The target is a tyrosine specific protein phosphatases domain-containing protein from Cytophagales.

Target sequence: MALNYNFIQILDAGKLALSQRPKVKEIKDLVSADCDRVVTILSVKDRPQNIGVEAEACGMQWHWLKVANAGKITDQEHLLFKSMVHTIYDAILDNQSVLVHCSAGLHRTGMFAYALLRQANLDREEALEIIKQMRPATQEALEEKYLSLAEGLY

Starting minibinder: QPLSVADYYYDLFLRDFVRQVGRRRRQQRAGGAGAAAALDELFDEFDQVHDEVEALAADADDDDDEVQRQIARIFAQFFQRLQ

Folding the sequences together gives this model.
């Protein structure tokens, strides 16, 4: 089954796409899509290092945001999440294309995308419409509690 | 914090992954017939191992020793098959 993603241009600059966890055999295809960075929002026990090794071997930059549970973000994870949102926002302003994923690509990935778009001064309606364009399932999964949490992550 | 036995064998599995992919890519650059198919087969095998481990881990606590030993065996068997 092929990884499904849609890169959407942000602020007339770089692009953002959302997906589920890729298989290692799918990572080379991101190079063909001009992806520059992969953000993996998974815990240590998910052993995502195979993603990072292959992404970097293909010439992309890999970021590991160690967050296990979208509904229970610790103070340490909160700081890491904010820092990553700002880092990726800056990369997009530098015309880079970034794929963001977690396991199913729903809650952690959706919260990340929402926080980033809010950092970009898009309001809630505008941010959710862009997320829907990237991946409708992710937009549908963003219940009020996740949106409220994400308002503190930028 | 000390590595679990599963984490130890995951490190071996990951090192082997890097080595095997590098070998296949060098063969592909040298024009070897079938090198692209061999790389795809290697990726399929690595992904199958991760899927199998993920399925075991989904039903277990982190400190379930039997599950951790099963996970370690899966990684170790893959490592041994390639050497």
């Amino acid at each position: 089954m092929a990884l499904n993603y849609n890169f959407i241009q942000i602020l007339d600059a770089g692009k953002l796409a959302l997906s589920q966890r890729p298989k290692v055999k799918e990572i080379k295809d991101l190079v063909s899509a001009d992806c520059d960075r992969v953000v993996t929002i998974l815990s240590v026990k998910d052993r995502p290092q195979n993603i990072g090794v292959e992404a970097e071997a293909c010439g992309m930059q890999w970021h590991w945001l160690k967050v296990a549970n979208a509904g229970k973000i610790t103070d340490q994870e909160h700081l890491l999440f904010k820092s990553m949102v700002h880092t990726i926002y800056d990369a997009i302003l530098d015309n880079q294309s970034v794929l963001v994923h977690c396991s199913a690509g729903l809650h952690r990935t959706g919260m990340f995308a929402y926080a980033l778009l809010r950092q970009a001064n898009l309001d809630r309606e505008e941010a959710l419409e862009i997320i829907k364009q990237m991946r409708p399932a992710t937009q549908e999964a963003l219940e009020e509690k996740y949106l409220s949490l994400a308002e503190g992550l930028y | 914090q000390p590595l679990s036995v599963a984490d130890y064998y995951y490190d071996l599995f990951l090192r082997d992954f890097v080595r095997q992919v590098g070998r296949r890519r060098r063969q592909q650059r040298a024009g070897g017939a079938g090198a692209a198919a061999a790389l795809d087969e290697l990726f399929d095998e690595f992904d199958q191992v991760h899927d199998e481990v993920e399925a075991l881990a989904a039903d277990a606590d982190d400190d379930d020793d039997e599950v951790q030993r099963q996970i370690a065996r899966i990684f170790a068997q893959f490592f041994q098959r390639l050497q």

All structures and binding effects described here are computed predictions, not experimental measurements.

## Variant 1: D7E

Binding is modelled for D7E, and the swap hurts it badly. In the starting design, Asp7 on binder helix 1 forms a salt bridge with target Arg47. Glutamate keeps the charge and adds only a methylene, yet the binder can no longer be placed with confidence. I suspect the carboxylate's reach matters as well as its charge.

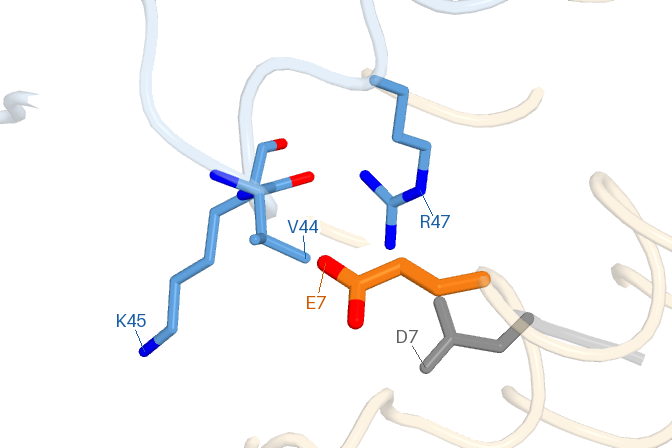
Close-up of D7E, with the old side chain in gray, the new one in orange, and target Val44, Lys45 and Arg47 in blue. The close-ups each come from a single predicted structure, whose polar contacts are dashed; the text counts only contacts that most of the models share.

## Variant 2: H50K

Carrying H50K, the binder is predicted to bind far worse than the incumbent, still the starting design. His50, on binder helix 2, rests against target Arg47 and Asn50 and hydrogen-bonds to the latter. With lysine, no reliable pose emerges, plausibly because it brings a full positive charge up to the arginine.

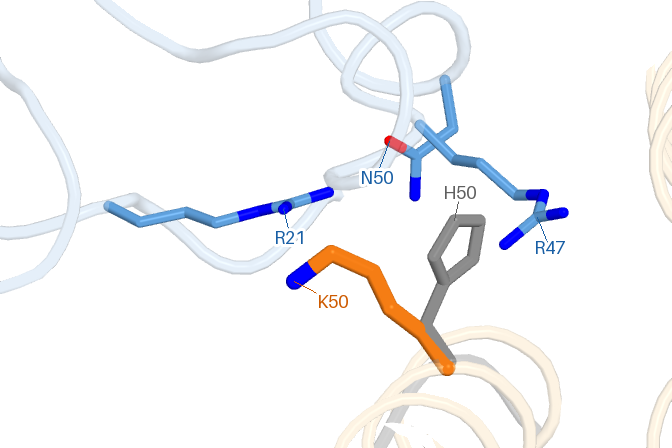
H50K laid onto the incumbent's pose, beside target Arg21, Arg47 and Asn50.

## Variant 3: L14R

I expect L14R to weaken binding greatly. Leu14, on binder helix 1, lies against target Gln49, Asn50 and Val53, and the arginine variant has no convincing placement. A compact hydrocarbon probably suits this stretch of target helix better than a long, charged side chain that is costly to take out of water.

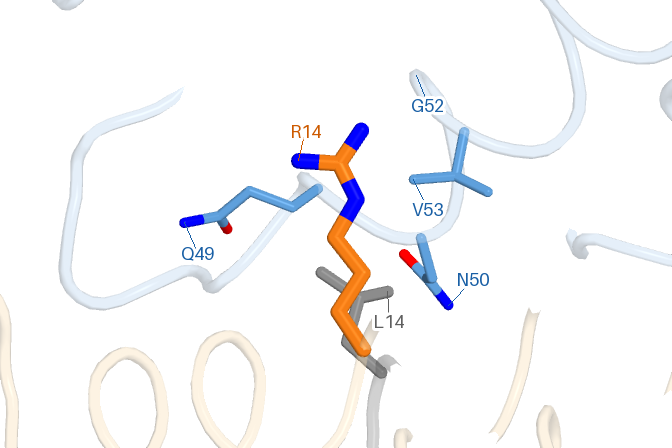
L14R superimposed on the incumbent's pose, with target Gln49, Asn50 and Val53.

## Variant 4: F43E

When binding is computed for F43E, it suffers heavily. Phe43, on binder helix 2, covers target Val24, Lys25 and Glu54, whereas glutamate leaves the pose uncertain. An acid might pair with the lysine, but it gives up nonpolar surface and could be repelled by the target's Glu54.

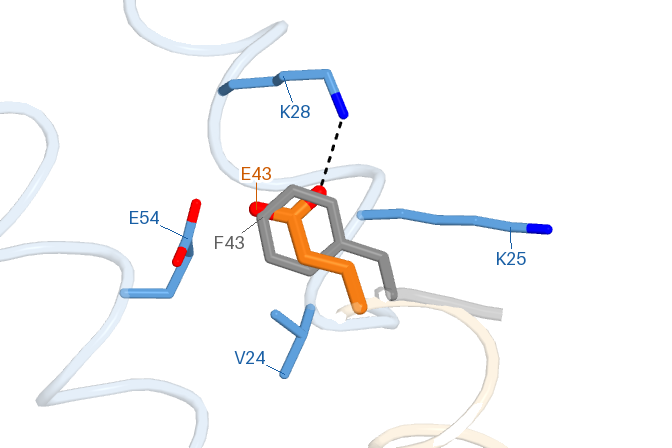
F43E among target Val24, Lys25, Lys28 and Glu54.

## Variant 5: E54L

With E54L, the binder improves on the incumbent in predicted binding. The binder's Glu54, on helix 2, has no lasting contact with the target, while Leu54 settles against target Asp46. Binder His50 also gains a hydrogen bond to the backbone of target Arg47. Replacing an acid near another acid likely relieves repulsion while adding packing. E54L is carried forward.

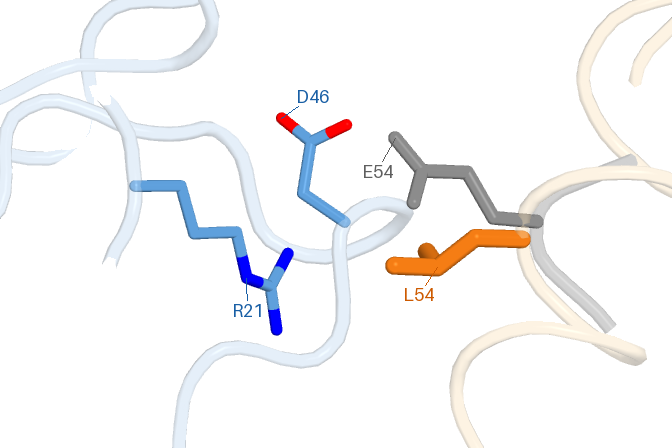
E54L next to target Arg21 and Asp46.

## Variant 6: F43L

The prediction is that F43L strengthens binding. On binder helix 2, the phenyl ring touches target Val24, Lys25 and Glu54, while leucine keeps only Lys25. The contacts therefore don't explain the gain, though a smaller hydrophobic residue may fit more easily along the lysine's aliphatic stem. F43L joins E54L in the incumbent.

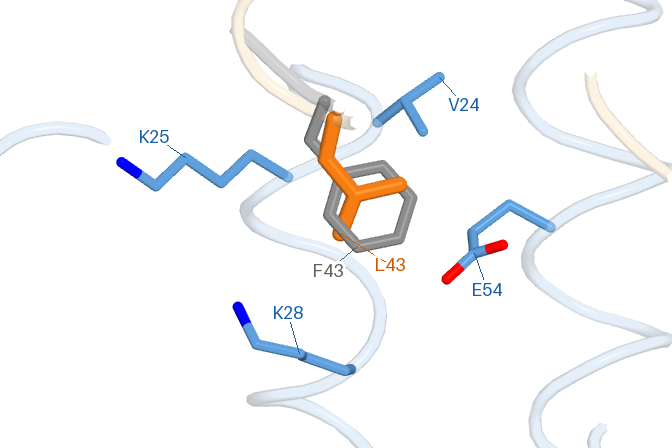
F43L with target Val24, Lys25, Lys28 and Glu54.

## Variant 7: D7Q and D44E

Binding is modelled for D7Q with D44E, and it drops steeply. In the incumbent, Asp7 pairs with target Arg47, and Asp44 on helix 2 both leans on target Lys25 and forms a salt bridge with it. The variant has no trustworthy pose. Neutralizing position 7 is a reasonable suspect, but I can't separate that from lengthening the acid at 44.

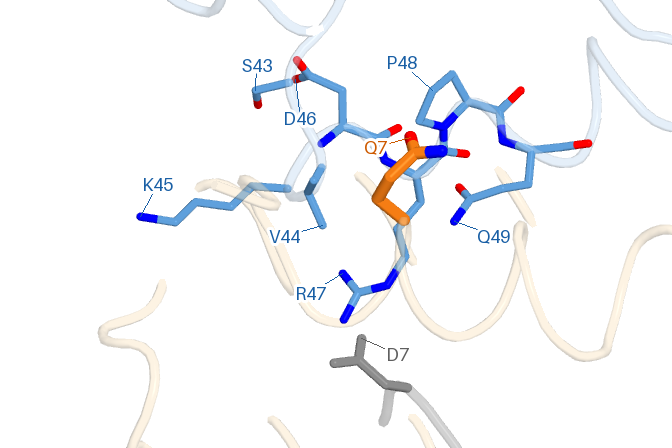
D7Q overlaid on the incumbent's pose, along target residues Ser43 to Gln49.

## Variant 8: D7V and D40E

Carrying D7V and D40E, the binder falls far below the incumbent in predicted binding. Valine cannot replace Asp7's salt bridge to target Arg47, and its branched side chain is a modest helix former. On binder helix 2, glutamate lengthens the acid that pairs with target Lys28. The complex becomes ill defined, and either swap could be responsible.

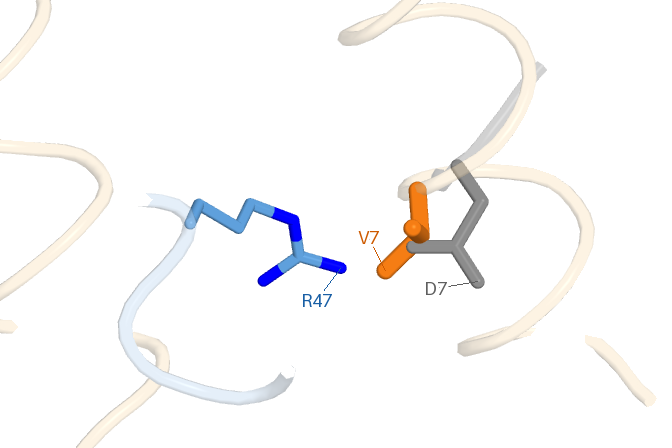
D7V laid onto the incumbent's pose, beside target Arg47.

## Variant 9: L43N

I expect L43N to weaken binding severely. The binder's Leu43 lies along target Lys25, and with asparagine no dependable pose is found. Asparagine is close to leucine in size but polar and less comfortable in a helix. Taken with F43E, this suggests that the position needs nonpolar surface.

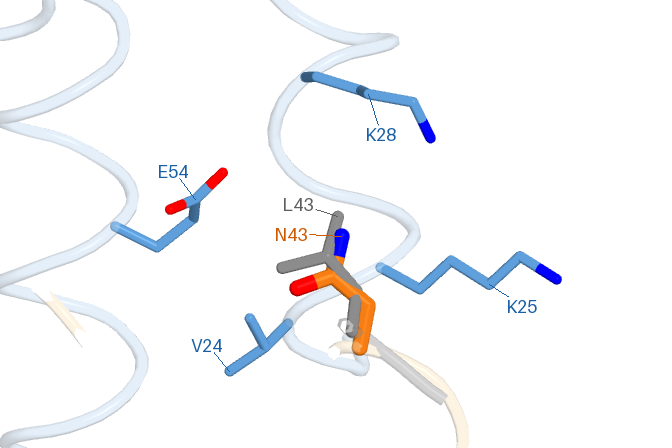
L43N superimposed on the incumbent's pose, with target Val24, Lys25, Lys28 and Glu54.

## Variant 10: Y10F

Computed binding for Y10F shows a large loss. Tyr10, on binder helix 1, hydrogen-bonds to the backbone of target Arg47 and Asn50 while packing against Arg47 and Gln49. Phenylalanine retains only the Arg47 packing, and binder Phe17 loses touch with target Glu54. In this background, the hydroxyl seems to anchor helix 1 where the target's loop meets its helix.

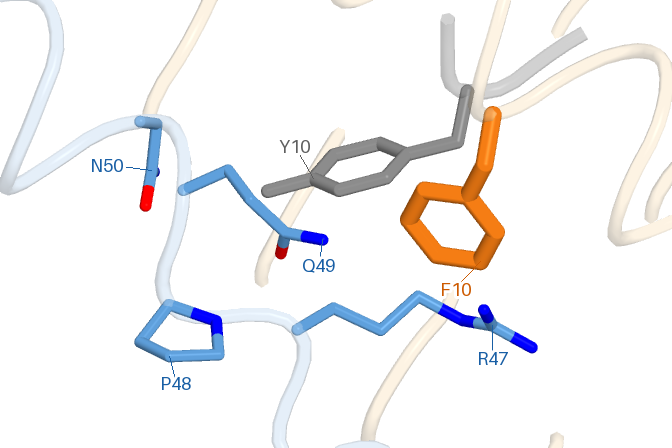
Y10F against target Arg47, Pro48, Gln49 and Asn50.

## Variant 11: H50M and V67A

With H50M and V67A, the binder is predicted to bind far better than the incumbent. Met50 keeps the packing against target Asn50 but gives up histidine's contacts with target Arg47, including the backbone hydrogen bond. Elsewhere in the binder, Tyr10 gains a hydrogen bond to the backbone of target Gln49, Leu54 reaches target Arg21, and Asp44 stops packing against target Lys25 while keeping its salt bridge.

Position 67, on binder helix 3, makes no steady target contact as either residue. A flexible, neutral methionine may let the interface settle more closely, but alanine could also alter how the binder's helices pack, so the credit belongs to the pair. Both swaps enter the incumbent.

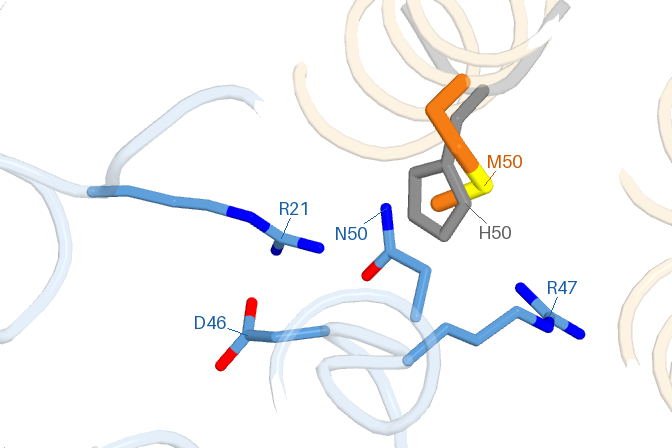
H50M among target Arg21, Asp46, Arg47 and Asn50.

## Variant 12: L43R and D62S

The prediction is that L43R with D62S weakens binding. Where binder Leu43 touches only target Lys25, arginine spreads across Val24, Lys25 and Lys28 and forms a salt bridge with target Glu54. However, the bridges from binder Arg25 to that glutamate and from binder Asp40 to target Lys28 disappear. In the binder's loop, Ser62 loses the aspartate's packing and salt bridge with target Lys45. Arg43 may be displacing existing pairs, though the loop swap could equally explain the decline.

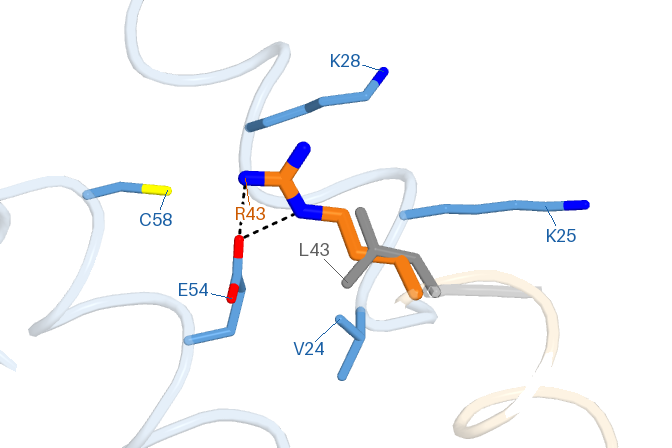
L43R with target Val24, Lys25, Lys28, Glu54 and Cys58.

## Variant 13: L14F and D51E

Binding is modelled for L14F with D51E, and the pair hurts it greatly. The incumbent's Leu14 sits against target Gln49 and Asn50, and its Asp51 on helix 2 pairs with target Lys23. Both swaps keep the general chemistry but add size, and the variant cannot be docked convincingly. Crowding at 14 or a misplaced carboxylate at 51 would each fit.

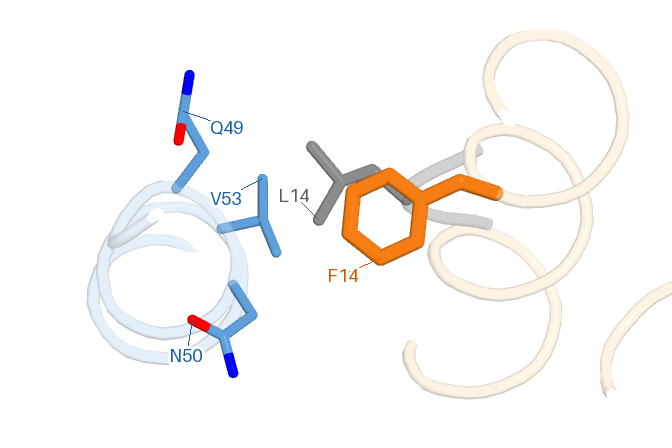
L14F overlaid on the incumbent's pose, near target Gln49, Asn50 and Val53.

## Variant 14: V5L

Carrying V5L, the binder is severely impaired in predicted binding relative to the incumbent. Val5, early in binder helix 1, has no persistent target contact, yet leucine leaves the whole pose in doubt. The contacts offer no explanation, although an effect on the binder's own packing is possible.

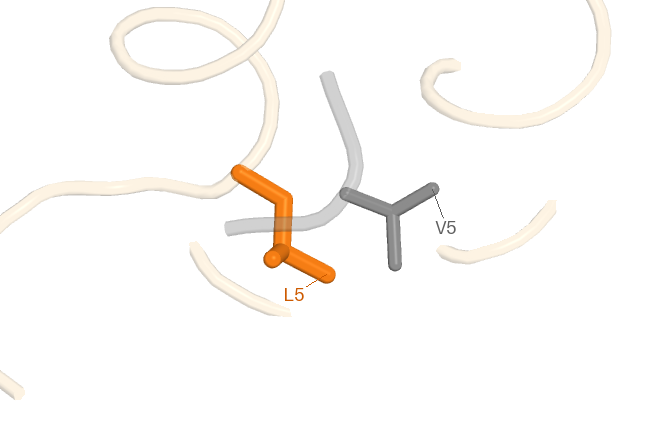
V5L laid onto the incumbent's pose, with no target residue close enough to draw.

## Variant 15: Q27L and Q68N

I expect Q27L with Q68N to leave binding about the same. Position 27, on binder helix 1, makes no stable target contact before or after. Gln68, on binder helix 3, only grazes target Arg47, and the shorter asparagine loses that touch with little apparent cost. Neither swap is kept.

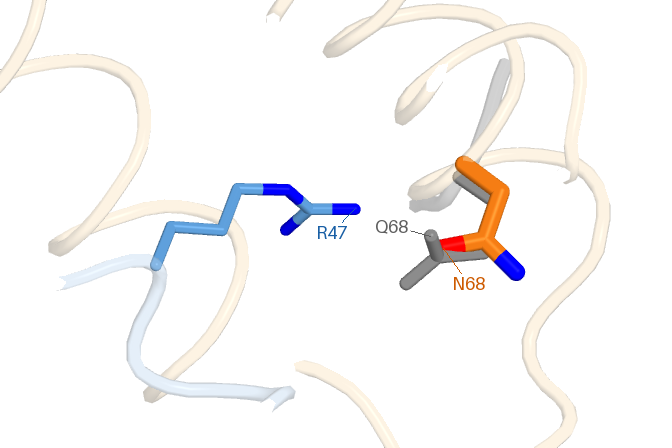
Q68N near target Arg47.

## Variant 16: A36S

When binding is computed for A36S, the swap neither helps nor hurts appreciably. Neither alanine nor serine at this site on binder helix 2 engages the target, so the added hydroxyl presumably has little to offer the interface. The incumbent keeps Ala36.

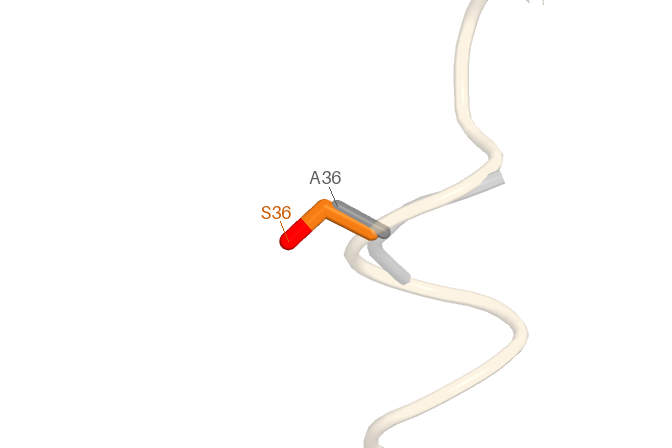
A36S, with no target residue near enough to show.

## Variant 17: Y10F and V21T

With Y10F and V21T, the binder roughly matches the incumbent in predicted binding. Phe10 loses the hydrogen bonds to the backbone of target Arg47, Gln49 and Asn50 but still rests on Arg47 and Gln49. Further along binder helix 1, Thr21 loses valine's faint contact with target Glu54. Binder Phe17, Leu43 and Asp44 gain packing against target Asn50, Val24 and Lys25 respectively, while binder Met50 leaves Asn50.

That redistributed packing may explain why Y10F is tolerated here after being so costly in variant 10. I can't tell whether the difference comes from V21T or from the background of Met50 and Ala67. The incumbent stands.

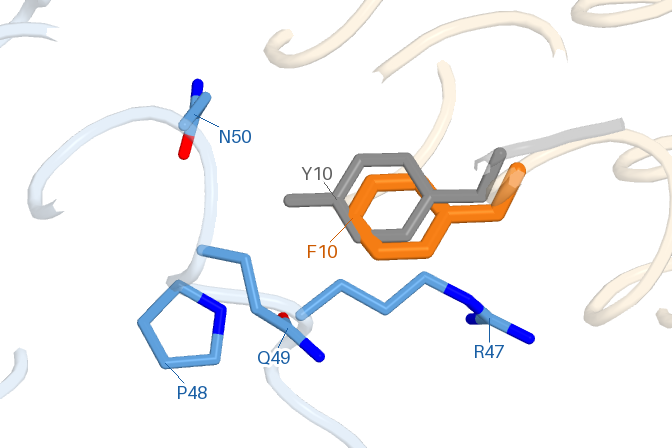
Y10F beside target Arg47, Pro48, Gln49 and Asn50.

## Variant 18: R25Y and D47Y

The prediction is that R25Y with D47Y weakens binding sharply. Arg25, on binder helix 1, forms a salt bridge with target Glu54. Asp47, on binder helix 2, nestles against target Lys23 and Val24 and hydrogen-bonds to the backbone of Val24 and Lys25. A small carboxylate suits the exposed amides at the start of a helix, and tyrosine is probably a poor substitute in either role. No credible pose remains, and the blame can't be divided.

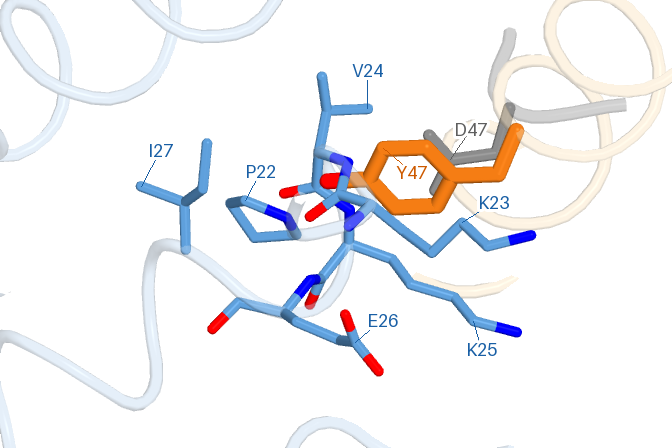
D47Y superimposed on the incumbent's pose, along target residues Pro22 to Ile27.

## Variant 19: V21H and M50S

Binding is modelled for V21H with M50S, and it comes out far worse. The incumbent's Val21 just brushes target Glu54 and its Met50 lies against target Asn50, whereas the variant has no secure placement. Serine may be too short to fill methionine's space, or histidine too bulky at 21. Neither swap is carried forward.

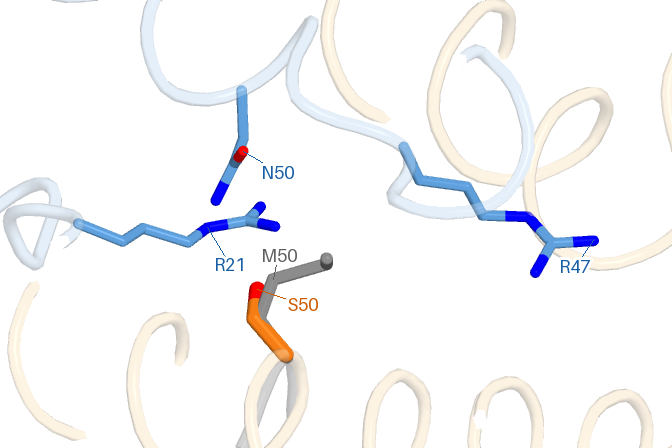
M50S overlaid on the incumbent's pose, with target Arg21, Arg47 and Asn50.

## What the predictions favor

The best design is variant 11, which carries F43L, H50M, E54L and V67A. It has a confidently modelled interface and is predicted to bind far better than the start.

Final sequence: QPLSVADYYYDLFLRDFVRQVGRRRRQQRAGGAGAAAALDELLDEFDQVMDEVLALAADADDDDDEAQRQIARIFAQFFQRLQ

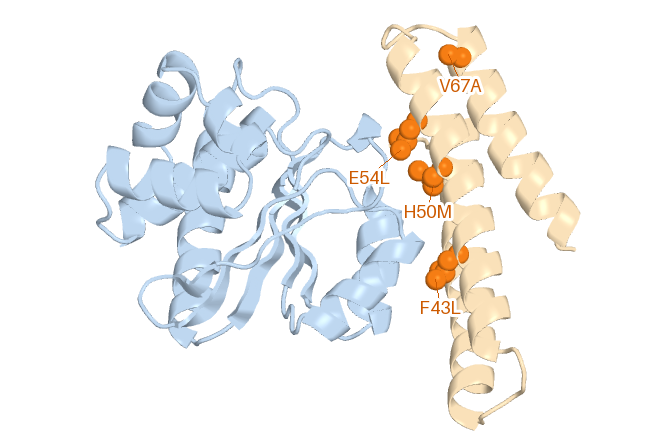
The whole final complex, with the target in pale blue, the binder in pale orange, and the side chains changed by F43L, H50M, E54L and V67A as orange spheres.

This target presents a largely basic surface, and the predictions favor meeting it with short acids. Binder Asp7 pairs with target Arg47, Asp40 with Lys28, Asp44 with Lys25, Asp51 with Lys23 and Asp62 with Lys45. Binder Asp47 holds the backbone of target Val24 and Lys25, and binder Arg25 answers target Glu54. The case is clearest for Asp7, where even glutamate is costly, since the others change only in paired swaps.

Between these charges, the predictions favor nonpolar or aromatic binder residues: leucine at 14 against target Gln49 and Asn50, leucine at 43 along Lys25, and leucine in place of an acid at 54, near Arg21 and Asp46. Binder Met50 is favored in company with Ala67. Binder Tyr10 supplies backbone hydrogen bonds, though the need for its hydroxyl depends on context, while Phe17 and Phe75 provide packing that no swap tests.

The predictions argue against charge at binder position 14, small polar or acidic residues at 43, and lysine at 50. They also call for care with conservative swaps, since one extra methylene can sharply reduce predicted binding, whether at the interface, as in D7E, or away from it, as in V5L.